Residue swaps in a two-helix minibinder against a cupin-domain protein

The target was a cupin type-2 domain-containing protein from Pseudomonadota, and the binder was a 67-residue minibinder. Structures and outcomes were computed, not measured: each effect on binding is a computational call that rests on how a structure prediction model judged the interface.

Target sequence: MKRFLMKTLPLLVLMSGSALAQSIEVDTLESRPTSIGSPDLFTGQPVIDPLFAETDYSSVTAGVVTFPPGARAAWHTHPAGQILVVTSGVGWVQTRGEERQEIRAGDVVRIPPDIEHWHGASAENSMTHIAIQEAVDGSAADWLSHVTDDEYAE

Starting binder sequence: SIDIESMTDERRENWMASDEMIIGLLSDRLEVAEASGREGAEENAEELREQIEITKARLEALEAALQ

Predicted complex (target, then binder):
Amino acid sequence: MKRFLMKTLPLLVLMSGSALAQSIEVDTLESRPTSIGSPDLFTGQPVIDPLFAETDYSSVTAGVVTFPPGARAAWHTHPAGQILVVTSGVGWVQTRGEERQEIRAGDVVRIPPDIEHWHGASAENSMTHIAIQEAVDGSAADWLSHVTDDEYAE
Amino acid sequence: SIDIESMTDERRENWMASDEMIIGLLSDRLEVAEASGREGAEENAEELREQIEITKARLEALEAALQ
Repeated sequence: MKRFLMKTLPLLVLMSGSALAQSIEVDTLESRPTSIGSPDLFTGQPVIDPLFAETDYSSVTAGVVTFPPGARAAWHTHPAGQILVVTSGVGWVQTRGEERQEIRAGDVVRIPPDIEHWHGASAENSMTHIAIQEAVDGSAADWLSHVTDDEYAE
Repeated sequence: SIDIESMTDERRENWMASDEMIIGLLSDRLEVAEASGREGAEENAEELREQIEITKARLEALEAALQ
């Protein structure tokens, strides 16, 4: 006597992760708040437009910074280095202990990890750059003293 | 807060040029935000108006100190 095995076919719900977890996000210009750089971190008043911050899947951070003539960041370091893409104007960058270098629209500046440096506009021209850096343990920069007028002029 | 009263006239003029540039940049951002209708634009516009007002007040103070 053969036994009949009756199986109801289970309803196979194939969940392939098609939920809304994977979608393109557009961060519009006007939804990203423009700010003035803190006087604790800058000389002068750079205008900062944030681009993106760290996420669960990326440690990269970025912003667009416009420096009026003479404005500059304090001396600082980046634990994972920094890339600057100059989009307009004439600026300066300097590693501590080295001569200042001029940077112009179209230039790409690569700054190695843990190098004390500053960047900003030249005395006569504004400068705009995109700044791109990676956060390490939630920090993308370590800030030091302001660049004095004497240091700036050298 | 900067000390306008202790500045040289050259430094005051540099601050004025900077403030005029900043007002221009913030006003360009404000124009986009006011025209947008997209999410977050009005909140950003509110902050931009406040920053423009602060910067204009400083520009007026710098102008007065040069007289």

In the starting model, the binder placed two helices and the loop between them against the target. Along helix 1, W15, M21, I22 and L25 packed on a patch formed by the target's Q45, V47, T66, P68 and S126. D19 hydrogen-bonded to Q45, and R29 formed a salt bridge with D49. Near the loop, S36, R38, A41 and N44 gathered around the target's E30, with R38 pairing with its charge. Farther along helix 2, L48 packed on T34 and R58 hydrogen-bonded to Q45. This was the first working design, and each trial was compared with the working design of the moment.

Trial 1 tested S18L/R58Y. Under this pair of swaps, affinity for the target was predicted to go down, by a large margin. In the working design, S18 on helix 1 only grazed the target's Q45 and P68, while R58 on helix 2 hydrogen-bonded to Q45. The variant could not be placed with confidence, so its new contacts cannot be read. Leucine is bulkier than serine and cannot hydrogen-bond through its side chain, which may have suited the spot beside polar Q45 poorly. The working design was unchanged.

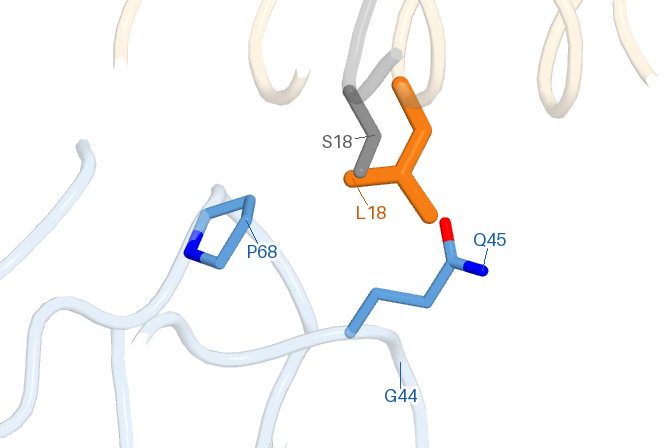
S18L near the target's G44, Q45 and P68, with the old side chain in gray, the new one in orange and the target's residues in blue. In every panel, a dashed line is a polar contact in that particular model; the description keeps to bonds found in a majority of the models.

Trial 2 tested S18D/R29H. The variant was predicted to bind far less strongly than the working design. S18 had only light contact with Q45 and P68, but R29, in the middle of helix 1, formed a salt bridge with the target's D49. Again no reliable placement emerged. Histidine is shorter than arginine and mostly uncharged at neutral pH, so a weaker pairing with D49 is a plausible cause, though S18D changed at the same time. The working design was kept.

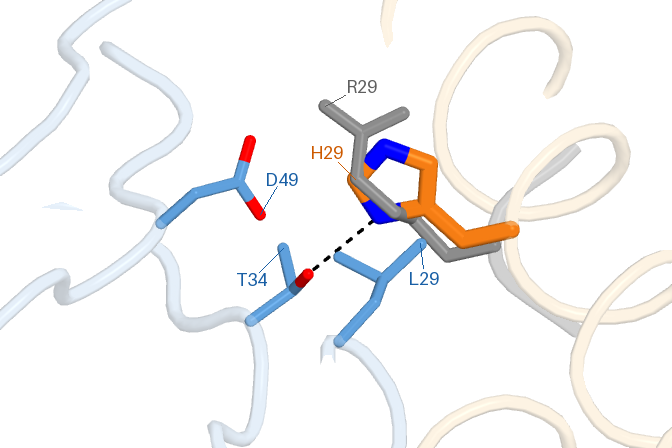
R29H near the target's L29, T34 and D49.

Trial 3 tested D9N/L25M/T55N. As a variant of the working design, it was predicted to be a stronger binder of the target. D9 and its replacement made no steady contact with the target. At position 25 on helix 1, methionine packed on V47 and T66 just as leucine had. On helix 2, T55 had touched nothing steadily, whereas N55 hydrogen-bonded to Q45, and the unchanged S18 gained a hydrogen bond to Q45 too. The added polar contacts may have helped, but the three swaps were not separated. All three were carried into the working design.

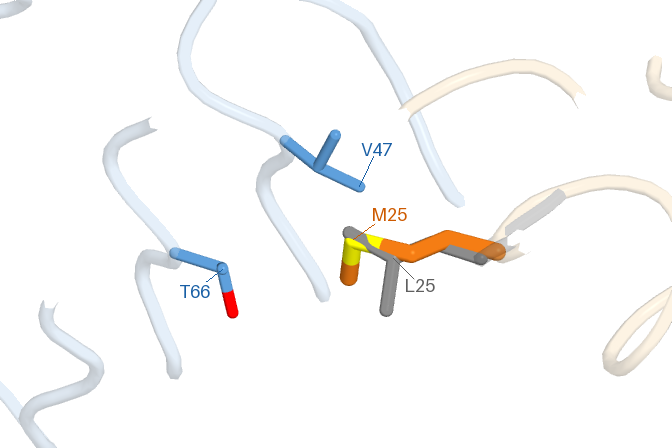
L25M near the target's V47 and T66.

Trial 4 tested M21N/M25N. The modelled result was a large loss in affinity relative to the working design. Both methionines sat on the helix 1 face: M21 packed on the target's P68 and S126, and M25 on V47 and T66. The variant had no dependable pose. Asparagine is smaller and polar, so a likely reason is that two apolar contacts were given up together. The working design stayed as it was.

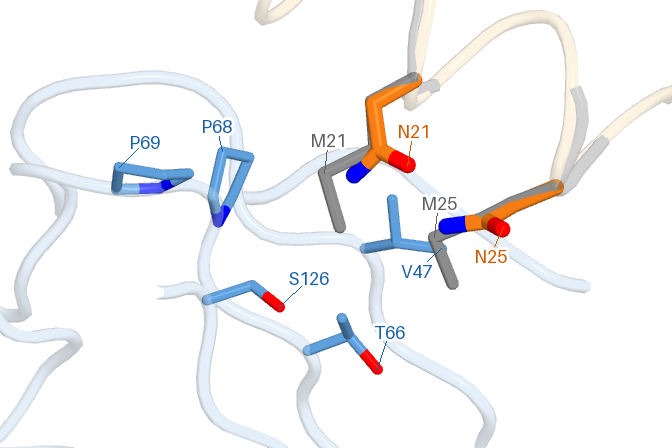
M21N and M25N, with the variant laid onto the earlier design's pose, near the target's V47, T66, P68, P69 and S126.

Trial 5 tested L26D/R58Y. Under these swaps, predicted affinity for the target went down sharply. L26, on helix 1, had packed on the target's T34, and R58 had hydrogen-bonded to Q45. The variant's placement was too uncertain to show what replaced them. Aspartate puts a negative charge where an apolar side chain had been, which may have disturbed the packing there, but R58Y could have contributed. Neither swap was kept.

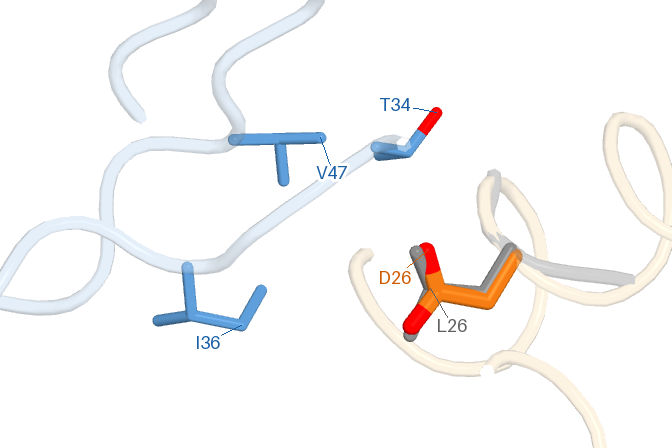
L26D, with the variant laid onto the earlier design's pose, near the target's T34, I36 and V47.

Trial 6 tested R12K/R58N. The variant was predicted to bind more strongly than the working design. Position 12 made no steady target contact with either residue, and both carry a positive charge. N58 lost the hydrogen bond that R58 had made to Q45. Elsewhere, W15 gained packing on the target's G44, and S18 on P68. Those gains may have outweighed the lost bond, but the contacts do not show which swap brought them. Both entered the working design.

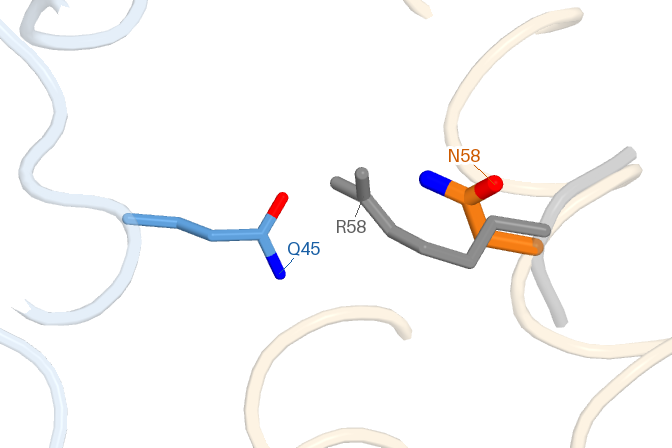
R58N near the target's Q45.

Trial 7 tested S18R/Q51M. As a variant of the working design, it was predicted to be a far weaker binder of the target. R18 still packed on P68 and hydrogen-bonded to the backbone of P69, but S18's bond to Q45 was gone. On helix 2, M51 reached T34 and S35 as well as I36, the residue Q51 had packed on. Meanwhile W15 lost G44, D19 lost its hydrogen bond to Q45, and L26 lost T34. The larger arginine may have disturbed the neighbouring contacts. The working design was retained.

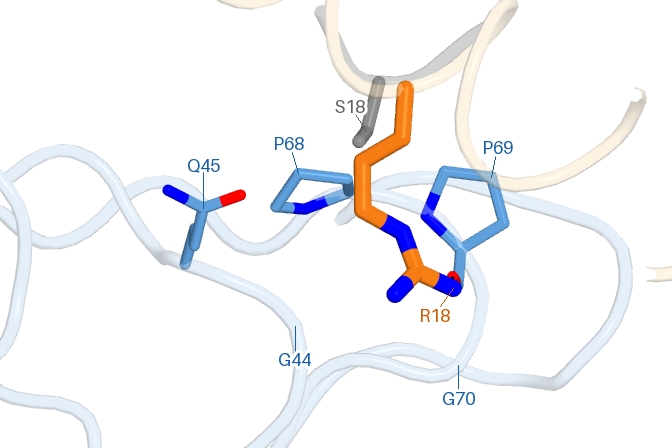
S18R near the target's G44, Q45, P68, P69 and G70.

Trial 8 tested N44E/Q51M. After these swaps, the binder was expected to show a large loss in affinity relative to the working design. N44, early in helix 2, had packed on E30 and hydrogen-bonded to its backbone. E44 instead packed on P33 and bonded to the backbone of T34, while M51 still packed on I36 and added Q45. The whole pose shifted: R11 lost its salt bridge with the target's D149, and W15 left G44 and Q45 for P69. Repulsion between E44 and acidic E30 is one possible cause. The swaps were dropped.

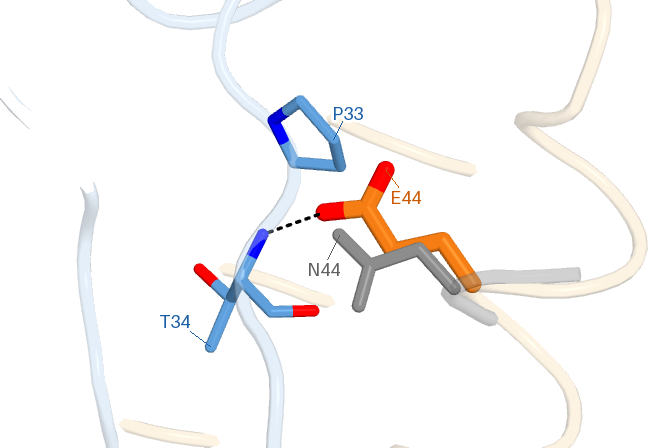
N44E, with the old binder laid onto the new pose, near the target's P33 and T34.

Trial 9 tested A33S/E39Y. Under these swaps, predicted affinity for the target held steady. S33, late in helix 1, touched E30 as lightly as A33 had, and Y39 in the loop made only slight contact with T28 and S31. R38 gained packing on E30, while N44 lost its hydrogen bond to that residue's backbone and L26 lost T34. With little contact at either swapped position, a small effect is unsurprising. The working design was not replaced.

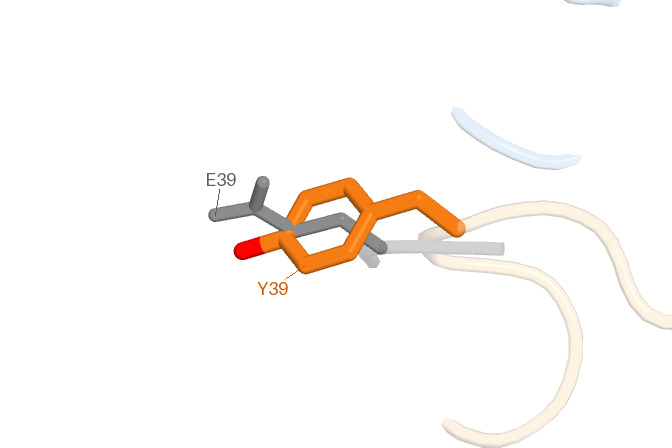
E39Y, with no target residue close enough to be drawn.

Trial 10 tested M21Y/R38Q/G40H. The variant was predicted to bind less strongly than the working design. M21's packing on P68 and S126 gave way to a light touch on T66 from Y21. Q38 lost the salt bridge that R38 had made with E30, and H40 had no steady contact. The pose also shifted, with W15 leaving G44 and Q45. Replacing charged arginine with neutral glutamine probably weakened the hold on E30, but the loss cannot be assigned to one swap. The working design carried on.

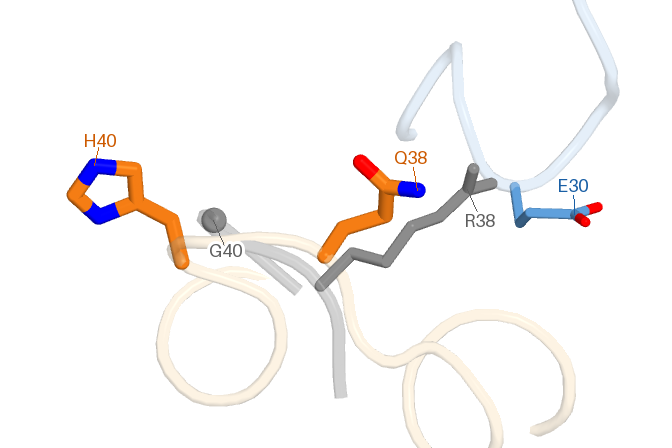
R38Q and G40H, with the old binder laid onto the new pose, near the target's E30.

Trial 11 tested M25L/R38L/N55T. As a variant of the working design, it was predicted to be an equally effective binder of the target. L25 kept its packing on V47 but not T66. L38 packed on E30 and S31 without the salt bridge, and T55 lost N55's hydrogen bond to Q45. The pose moved as well, and R11 gave up D149. The contacts do not explain how so many changes balanced out. The working design remained in place.

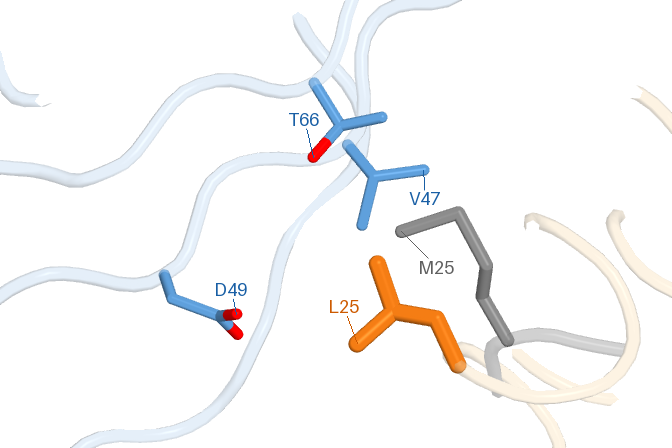
M25L near the target's V47, D49 and T66.

Trial 12 tested R11K/A33L. After these swaps, the binder was predicted to show a gain in affinity over the working design. K11, near the start of helix 1, kept the salt bridge with D149, as its positive charge allows. L33 packed on E30, which A33 had only brushed. R38 also gained packing on E30, although L26 lost T34 and N44 lost its packing on E30. The larger side chain at 33 may have helped, but the trial does not isolate it. Both swaps joined the working design.

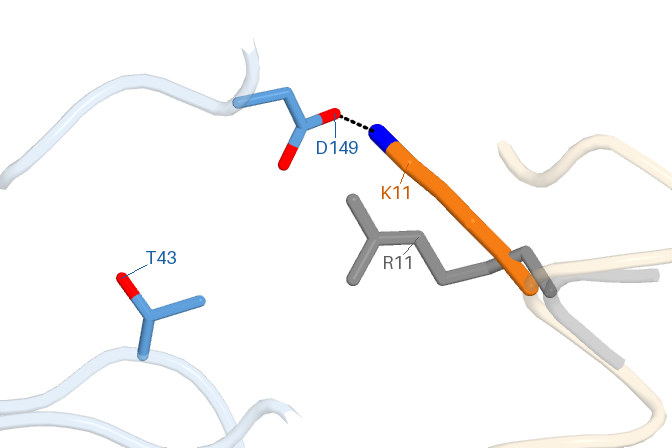
R11K near the target's T43 and D149.

Trial 13 tested L26M/L33M/N44G. Under these swaps, computed affinity for the target held steady. M26 packed on T34 and V47, where L26 had made only light contact, and M33 packed on L29 as well as E30. G44, having no side chain, lost the hydrogen bond to the backbone of E30 and the packing on P33. The two methionines' added contacts may have offset that loss. The working design was left unaltered.

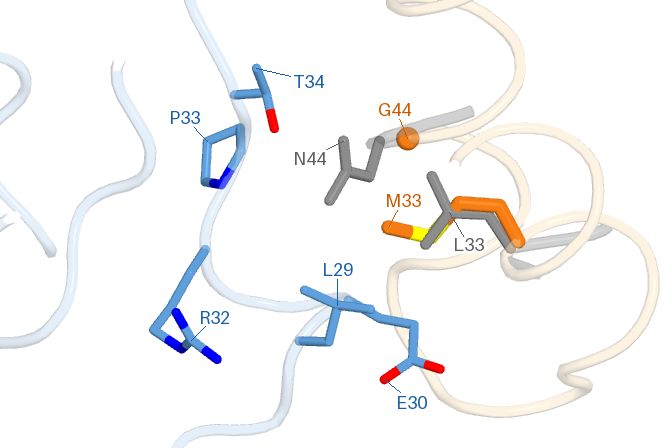
N44G and L33M near the target's L29, E30, R32, P33 and T34.

Trial 14 tested S36T/R38Q/A41G. The variant was predicted to bind less strongly than the working design. All three positions lay around E30. T36 kept packing there but lost S36's hydrogen bond, Q38 exchanged a salt bridge for a hydrogen bond to the backbone of E30, and G41 lost A41's packing. The pose shifted too, costing K11 its salt bridge with D149 and W15 its packing on G44 and Q45. Weaker contact with E30 is a reasonable explanation for the set as a whole. None of it was adopted.

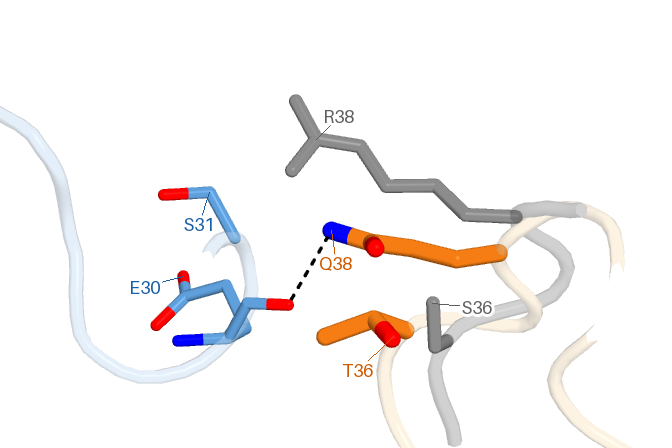
R38Q and S36T, with the old binder laid onto the new pose, near the target's E30 and S31.

Trial 15 tested D19T/L33S/N55R. As a variant of the working design, it was predicted to be a much weaker binder of the target. T19 kept the hydrogen bond to Q45. S33 fell back to a light touch on E30, and R55 packed on I36 instead of bonding to Q45, while I22 lost I36. Losing the bond at 55 had been tolerated in trial 11, so the bulk and charge of arginine beside apolar I36 may matter more. The working design did not change.

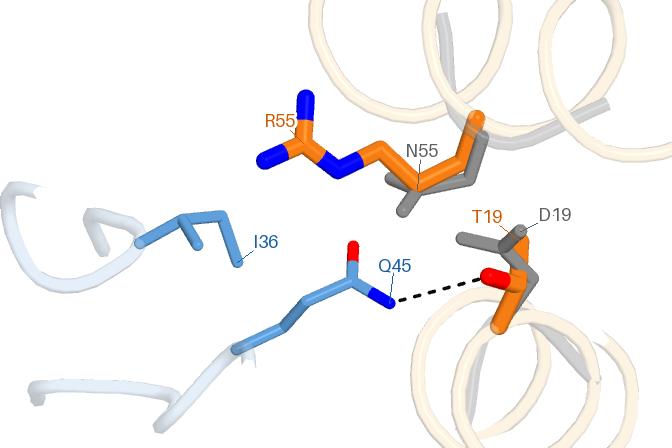
N55R and D19T near the target's I36 and Q45.

Trial 16 tested W15Y/R29F. After these swaps, the binder was predicted to show a large loss in affinity relative to the working design. W15 had packed on G44 and Q45, but Y15 made no steady contact. F29 packed on L29 and T34, yet it lost R29's salt bridge with D49 and hydrogen bond to T34. Phenylalanine carries no charge to pair with D49, which probably accounts for part of the loss. The earlier residues were retained.

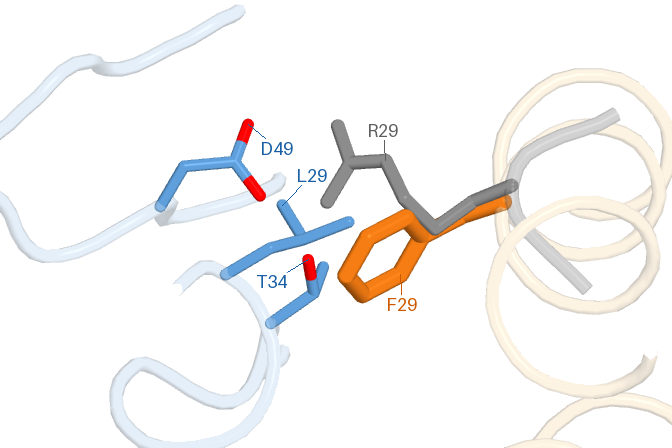
R29F near the target's L29, T34 and D49.

Trial 17 tested M21F/E39D. Under these swaps, modelled affinity for the target went down. F21 kept M21's packing on P68 and S126 and added T66, while D39 touched the target as lightly as E39 had. S18 lost its packing on P68, but I22 gained contact there and L48 gained T34. The contacts, more gained than lost, do not explain the result. The working design stood.

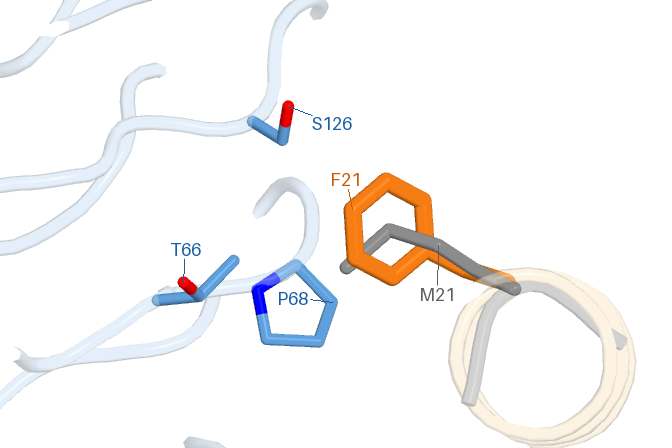
M21F near the target's T66, P68 and S126.

Trial 18 tested W15T/I22R/N44V. The variant was predicted to bind far less strongly than the working design. W15 had packed on G44 and Q45, I22 on I36, Q45 and V47, and N44 had hydrogen-bonded to the backbone of E30. No trustworthy pose was found for the variant. Placing a charged arginine where isoleucine had met I36 and V47 is a likely source of trouble, though all three swaps changed interface residues. The working design was kept intact.

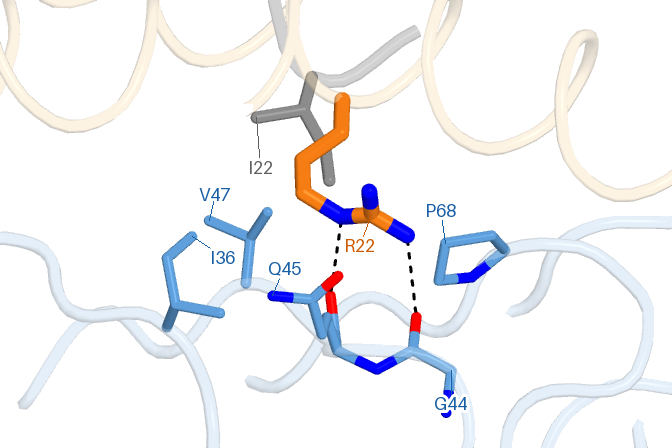
I22R near the target's I36, G44, Q45, V47 and P68.

Trial 19 tested K11F/M21V/V32I. As a variant of the working design, it was predicted to be a far weaker binder of the target. F11 lost the salt bridge with D149. V21 only skimmed P69, where M21 had packed on P68 and S126, and position 32 had light contact with L29 before and after. Losing a charge pair at 11 and a longer apolar side chain at 21 may both have counted. The swaps were not carried forward.

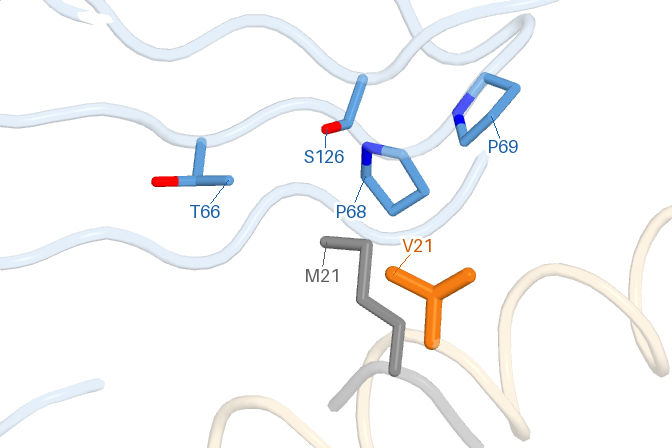
M21V near the target's T66, P68, P69 and S126.

The best design overall was therefore the one reached in trial 12, with seven substitutions: D9N, R11K, R12K, L25M, A33L, T55N and R58N. It was predicted to bind far more strongly than the starting design.

Final binder sequence: SIDIESMTNEKKENWMASDEMIIGMLSDRLEVLEASGREGAEENAEELREQIEINKANLEALEAALQ

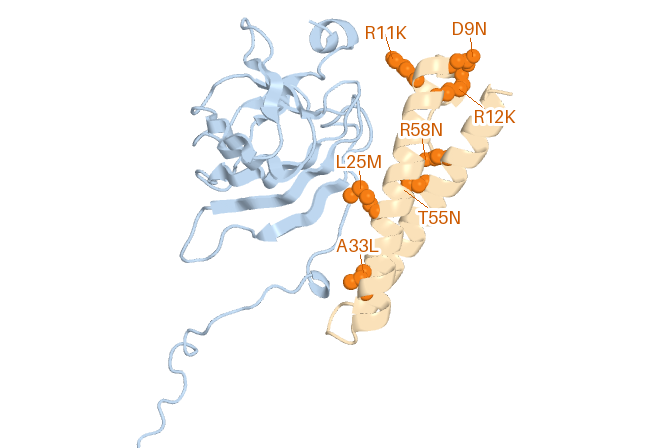
The whole final complex, with the target in pale blue, the binder in pale orange and the side chains that differ from the start as orange spheres.

The predictions favor a binder whose first helix covers the target's Q45, V47, T66, P68 and S126 with fitted apolar side chains. W15, M21 and I22 are best left alone, since every set of swaps that altered them lost affinity. Position 25 appears to need an apolar residue, with methionine or leucine acceptable. Small, polar S18 looks preferable to leucine, aspartate or arginine. The target's acidic residues call for positive charge: lysine or arginine at 11 for D149, and arginine at 29 for D49. Around E30, leucine or methionine suited position 33. R38 supplies a charge pair, though leucine there was tolerated in one combination. At 44, asparagine or even glycine was tolerated, while the sets with glutamate or valine fared badly. Asparagine at 55 offers a bond to Q45 that is useful but perhaps not essential, and arginine there is best avoided, as is methionine at 51. Most swaps were tried in company, so these preferences are provisional, and whether any of these designs binds is unknown.